Q: The target is a DUF192 domain-containing protein from Methylomonas sp.: MNIRFIRIIHSLVFLLNAPASYPDNLLKPGVISFTNDLTLHVEIADTQELREFGLMQRTTLENNAGMLFVYPDEDVRGVWMKNTLLALDVLFLSETGKIVSMLQNLQPCKQSPCSIYSSHQKAQFMLEVNAGFIARHTIKLGQDVMLDYQHTMP

The starting design is a 70-residue minibinder: DDEEEEEELNKSVILIVEPFIKKTKDKDPELARKFKKILKKFKAGDPAERVKVQAEFQDLLADNGLSPRD

Backbone model:
Amino acid sequence: MNIRFIRIIHSLVFLLNAPASYPDNLLKPGVISFTNDLTLHVEIADTQELREFGLMQRTTLENNAGMLFVYPDEDVRGVWMKNTLLALDVLFLSETGKIVSMLQNLQPCKQSPCSIYSSHQKAQFMLEVNAGFIARHTIKLGQDVMLDYQHTMP
Amino acid sequence: DDEEEEEELNKSVILIVEPFIKKTKDKDPELARKFKKILKKFKAGDPAERVKVQAEFQDLLADNGLSPRD
């Protein structure tokens, strides 16, 4: 009888340490195919709020996972590493899924002002993955990828 | 090398400010005017002012619920 009360107290302390993050059930899934052998499972950031938060506060990201930022138009895009705890590679994609620009090995930024990086080219999508992805898979400018996600275009 | 990297980052911000002007011009002309003023400062290219102007741009974004990812 007394052992159960001790376990209940332990559980209450654990709940006070939950990290602040977006709930997983609010993020839509997607799939990015580079080749028959290379597939990424992505979370979709297709609203201003989701794009602004991005991968902030994440402490882990699987090497076959990433985030696809979906924009309503094709324009020059910016990215920064504000409140981002992971080192990332970034791919900018045209509206047809062509890789038009790449950034490698962007480092975390905890204090303003954070460096702002540009796509330099018009892009409709931005893909964030773990740093080293581009080198590991020999990703090339002008390479096409297939995007498979539910597009709801705001 | 550090100077070359700073020039590339400054050029990157110039490229990003123009889309912000475009997308705010009709809905928030006052904000668009503020972005145009920042763009003018970046194009002036004064190395002594770069950190300050970058901070002004980032503050303007934050004050309006925006980020460079928009």

How does it sit?

A: Every structure and outcome here is computed rather than measured. The binder's first helix lies along target residues 115–120 and pairs its Lys22 with target Asp75. Its third helix meets target Trp80 and Ile116, as does Pro68 in its tail. Next door, binder Arg69 hydrogen-bonds to the target's backbone.

Q: How would I16V+K22R+Q54H change engagement with the target?

A: It strengthens predicted engagement, making this design the parent for further substitutions. In the first helix, Val16 adds packing against target Ile116 and Arg22 keeps the salt bridge. His54, in the third, just brushes target Pro113. No single substitution can take the credit.

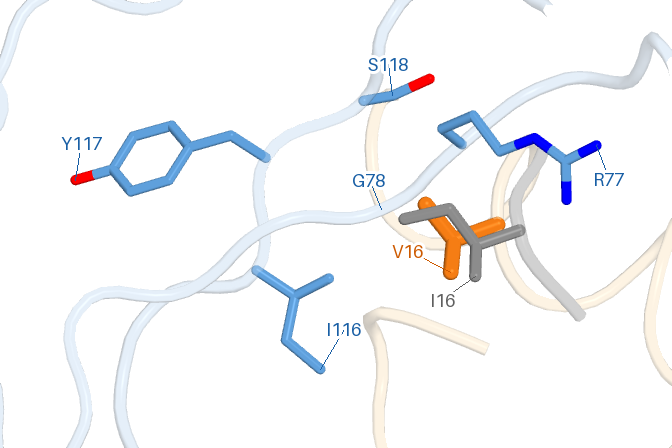
I16V beside target Gly78, Ile116 and Ser118, with the old side chain gray, the new orange and target residues blue. These views use one predicted model apiece and draw its polar contacts as dashes; a bond that most other predictions lack is treated as absent in the text.

Q: How would you characterise the impact of V13N+P68M+D70R on the bound state?

A: The modelled complex is greatly destabilised. Asn13 nearly loses target Ile116, and Arg70 only skims the surface. Met68 touches more residues, but the tail sheds hydrogen bonds, perhaps because proline's rigidity holds it in shape.

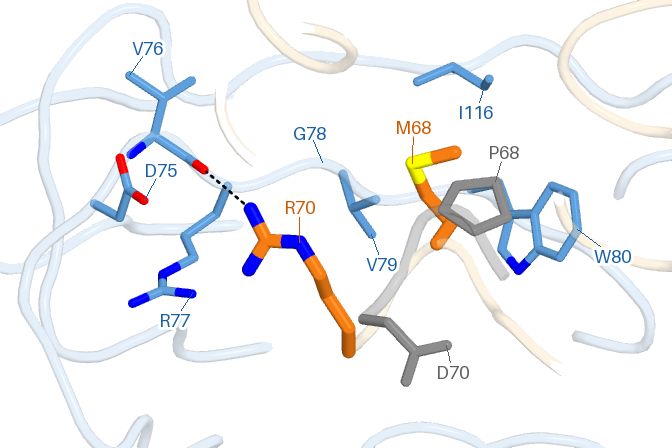
P68M+D70R near target Arg77 and Trp80, with the old binder overlaid on the new pose.

Q: Does V51A+G65A+S67A+R69Y reduce affinity?

A: Yes, predicted affinity falls sharply. Tyr69 lacks arginine's hydrogen bonds to the backbone of target Arg51, Glu52 and Trp80, probably loosening the tail. Ala51 loses target Pro113, while the other alanines preserve existing contacts.

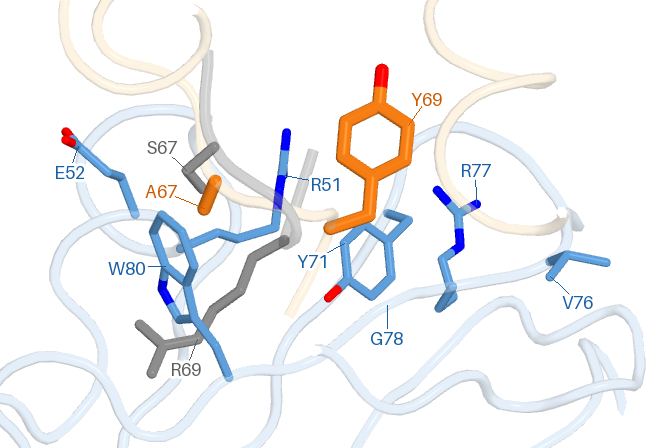
R69Y+S67A with target Glu52, Tyr71 and Trp80.

Q: Is L9N+L15D+R22Q a stronger binder than the parent?

A: No, it is predicted to be far weaker. Asn9 and Asp15 trade leucine packing for hydrogen bonds along the first helix, while neutral Gln22 gives up the salt bridge to target Asp75. The new bonds apparently cannot cover the losses.

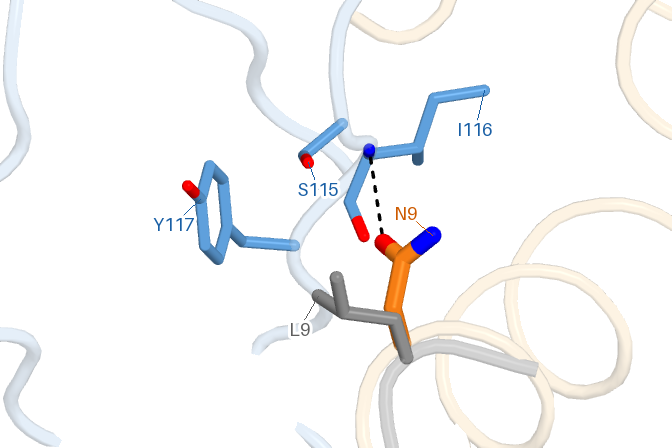
L9N beside target Ser115, Ile116 and Tyr117.

Q: What does L15T+Q58W+P68V+R69L do to recognition of the target?

A: Predicted recognition suffers badly, and no reliable pose emerges. Leucine cannot supply binder Arg69's side-chain hydrogen bonds, and Trp58 might crowd target Trp80, though that is conjecture.

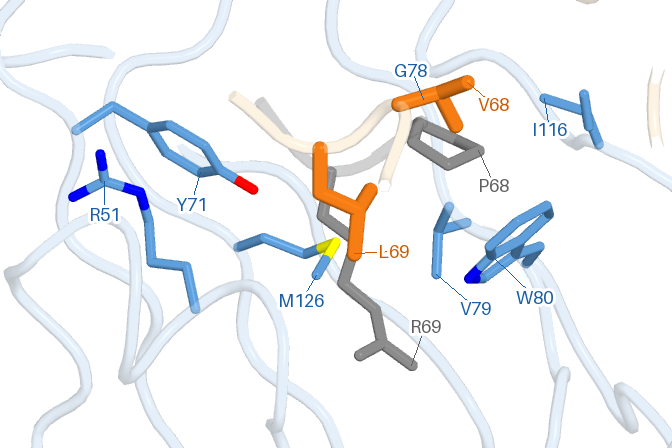
R69L+P68V with target Tyr71, Trp80 and Ile116.

Q: Would L9E+R22T+D70S strengthen the binder's grip?

A: No, the modelled grip weakens. Glu9 loses leucine's packing against target Ser115 and Tyr117, Thr22 loses the salt bridge, and Ser70 makes only glancing contacts. Gains elsewhere in the tail seem insufficient to compensate.

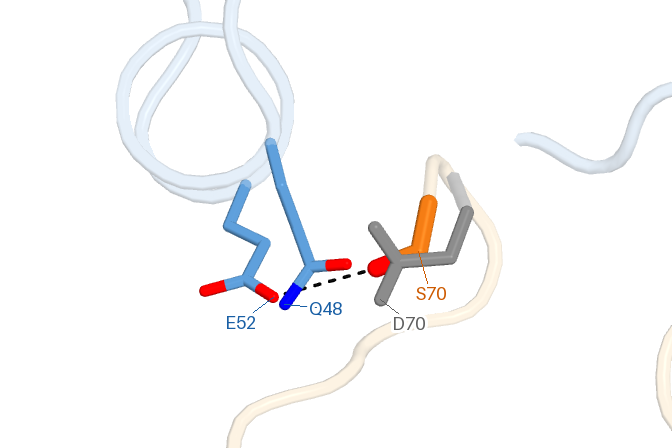
D70S near target Gln48 and Glu52.

Q: How would S12I+R22D+R69W change engagement?

A: Computed engagement weakens greatly, leaving the binder's placement uncertain. Ile12 removes a hydroxyl that bonds to target Ser118, Asp22 may repel target Asp75, and tryptophan may fit poorly where the flexible Arg69 sits.

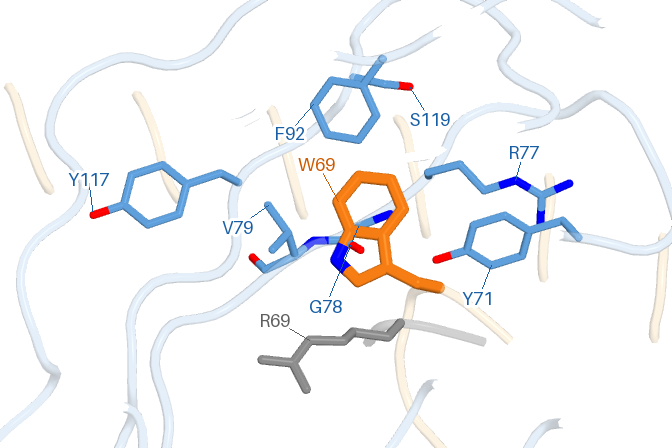
R69W overlaid on the earlier pose, near target Tyr71, Arg77 and Val79.

Q: What is the impact of L15S+L66M+P68A on the bound state?

A: It is strongly destabilised in the prediction. Ser15 bonds to target Ser118 but loses packing against target His120, and Met66 finds no lasting partner. Ala68 retains proline's contacts, so any cost there may involve flexibility.

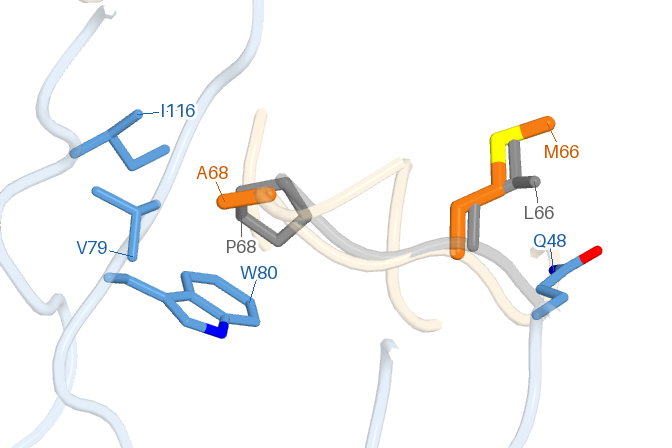
P68A+L66M with target Gln48, Trp80 and Ile116.

Q: Does Q58I+R69K+D70S reduce affinity?

A: No, predicted affinity increases, and this becomes the parent. Lys69 exchanges arginine's side-chain hydrogen bonds for a salt bridge to target Glu128 and added packing against target Val79 and Met126. A slim chain with a charged tip seems suited to this hydrophobic site with an acidic partner. Ser70 bonds to target Arg51 and Glu52. Ile58 loses glutamine's bond to target Cys114, but binder His54 picks it up.

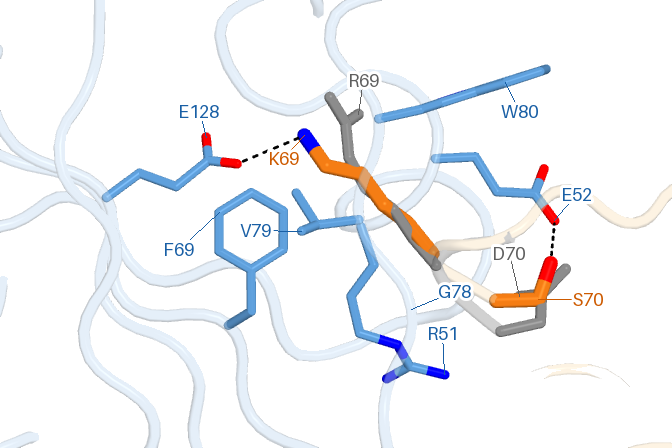
R69K+D70S among target Arg51, Glu52, Val79 and Glu128.

Q: Is S12A+L66I+P68A stronger than this new parent?

A: No, it is expected to be much weaker, with no dependable pose. Ala12 cannot make serine's hydrogen bond to target His120, and Ala68 may slacken the tail. The parent's Leu66 has little contact to lose.

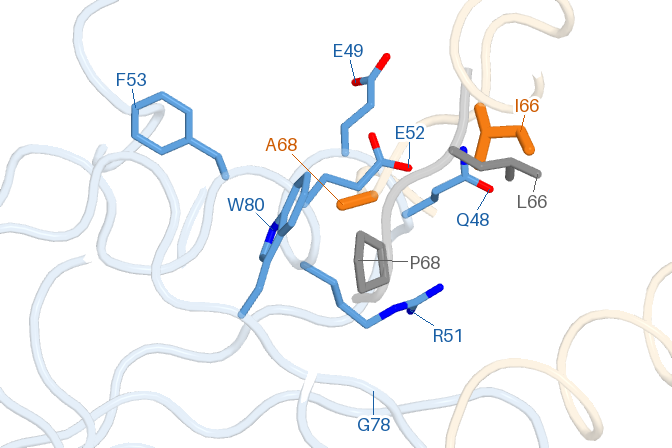
P68A+L66I overlaid on the earlier pose, near target Gln48, Glu52 and Trp80.

Q: How does R22Y+F57I+K69E affect recognition?

A: Modelled recognition deteriorates severely, and the docking is unclear. Both positive charges that pair with target Asp75 and Glu128 disappear, and Glu69 would probably repel the latter. Ile57 also removes an aromatic ring from beside target Ile116.

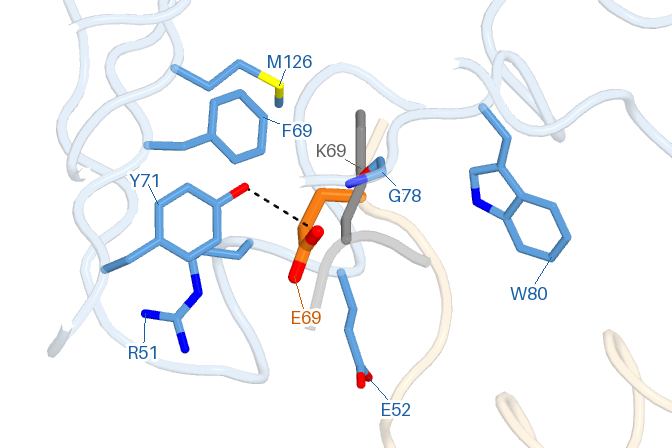
K69E with target Phe69, Trp80 and Met126.

Q: Would V16A+R22Y+P68K tighten the grip?

A: No, the predicted grip is far looser, without a trustworthy arrangement to inspect. Plausible costs are less packing against target Gly78 and Ile116 from the smaller Ala16, the missing Arg22 salt bridge and a floppier tail.

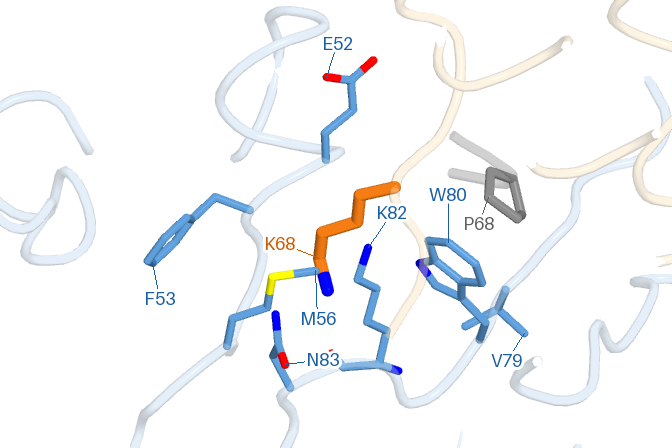
P68K overlaid on the earlier pose, near target Glu52, Met56 and Trp80.

Q: How would I58M+K69R+S70Q alter engagement?

A: It weakens predicted engagement greatly. Arg69 keeps the charge yet loses target Glu128, Val79 and Met126, suggesting that shape matters too. Gln70 lacks serine's hydrogen bonds, and Met58 trades target Pro113 for Ile116.

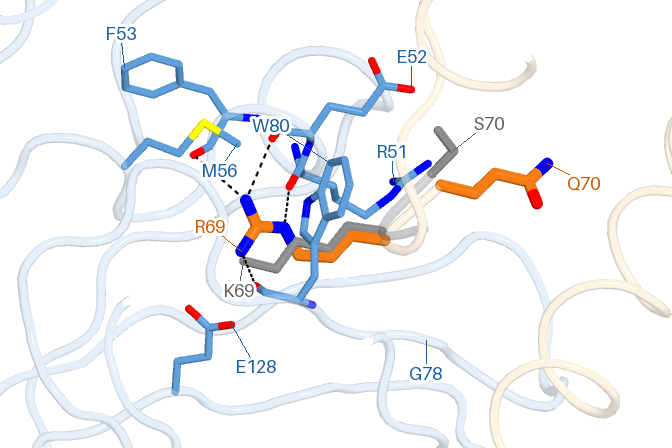
K69R+S70Q with target Arg51, Glu52, Trp80 and Glu128.

Q: How would you characterise the bound state with L66K+K69Y+S70D?

A: It is computed to be less stable. Tyr69 packs broadly but cannot form lysine's salt bridge. Asp70 bonds to target Gln48 instead of target Arg51 and Glu52, while Lys66 stays peripheral.

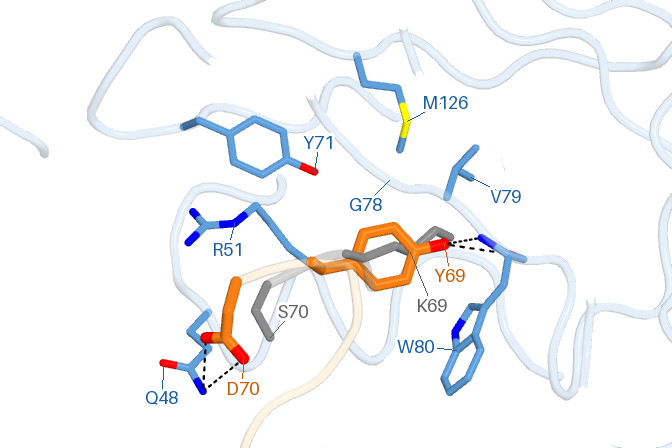
K69Y+S70D among target Gln48, Arg51, Trp80 and Met126.

Q: Does H54M+S67R+P68N reduce affinity?

A: Yes, expected affinity drops steeply, and the binder has no convincing placement. Methionine cannot replace His54's hydrogen bond to target Cys114, and both tail substitutions may disturb packing around target Trp80.

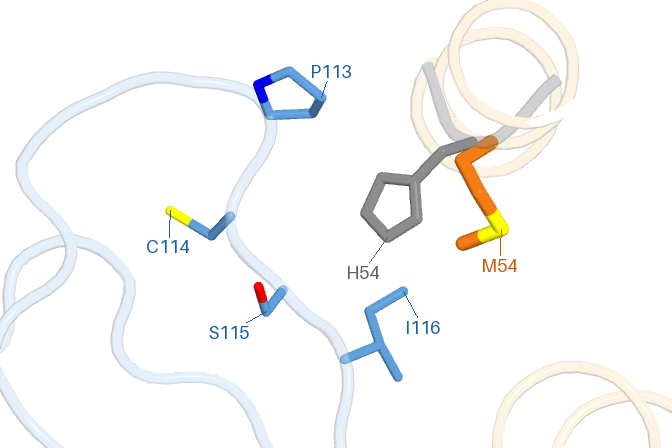
H54M overlaid on the earlier pose, beside target Pro113, Cys114 and Ile116.

Q: Is L15E+V17I+P19A+S67N stronger than the parent?

A: Yes, it is predicted to be stronger and becomes the parent. Glu15 both packs against and hydrogen-bonds to target Ser118 and His120; its length may preserve packing that aspartate and serine lacked. Asn67 adds a bond to target Glu52's backbone. Ala19 keeps target Val76 but loses Asp75, and Ile17 makes no regular contact. Their separate contributions are unknown.

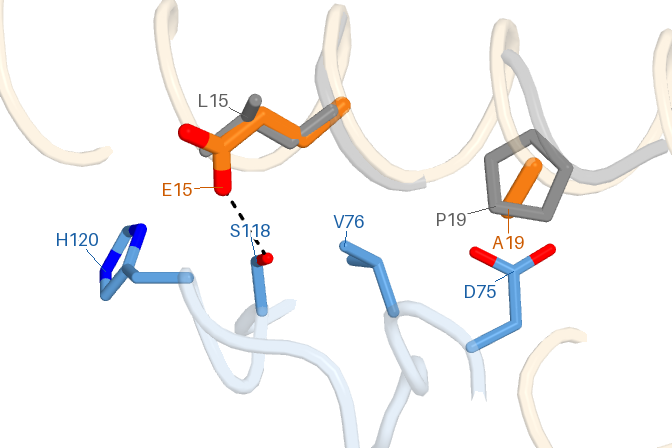
L15E+P19A with target Asp75, Val76, Ser118 and His120.

Q: What happens to recognition with R22Q+P68N+S70A?

A: It suffers heavily in the prediction, which offers no firm pose. The design removes the charge facing target Asp75, the proline against target Trp80 and the hydroxyl bonding to target Glu52. Any could contribute.

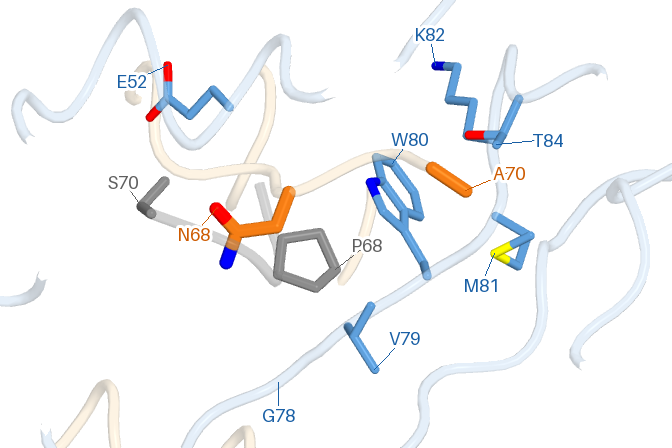
S70A+P68N overlaid on the earlier pose, near target Glu52, Val79 and Trp80.

Q: Would H54F+I58V+N67T+S70E strengthen the grip?

A: No, the computed grip is much weaker and its geometry unresolved. Phe54 cannot make histidine's hydrogen bond, Val58 offers less bulk, Thr67 may not reach target Glu52, and Glu70 may repel that same residue.

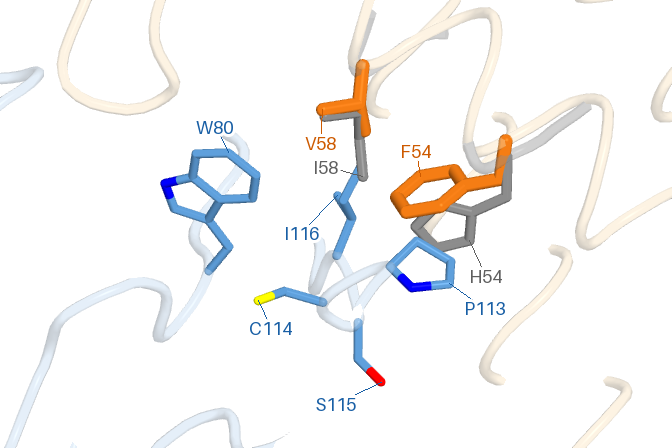
H54F+I58V overlaid on the earlier pose, near target Trp80, Pro113 and Cys114.

Q: Which design is best overall?

A: The one combining I16V+K22R+Q54H, Q58I+R69K+D70S and L15E+V17I+P19A+S67N. It is predicted to bind far better than the start, with a confidently modelled interface.

Its sequence is: DDEEEEEELNKSVIEVIEAFIRKTKDKDPELARKFKKILKKFKAGDPAERVKVHAEFIDLLADNGLNPKS

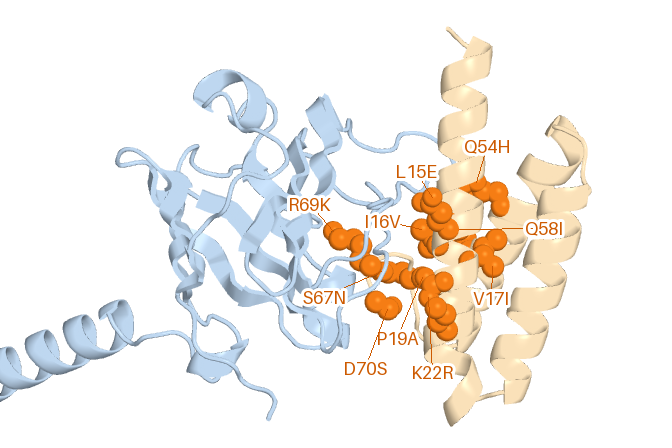
The final complex, target pale blue and binder pale orange, with side chains that differ from the start as orange spheres.

Q: What does this target want from a binder?

A: Substitutions come in groups, so individual preferences are inferred. In the tail, the predictions favor rigid Pro68 against target Trp80 and Ile116, slender, positive Lys69 reaching target Glu128, and compact, polar Asn67 and Ser70 bonding to target Glu52.

In the first helix, they favor positive Arg22 opposite target Asp75, hydrogen-bonding Ser12 and Glu15 near target Ser118 and His120, and hydrophobic Val16. In the third, they favor His54 bonding to target Cys114, with nonpolar Phe57 and Ile58 covering target Ile116.

They argue against replacing binder Pro68, removing the positive charge at binder positions 22 or 69, or putting a long side chain at position 70.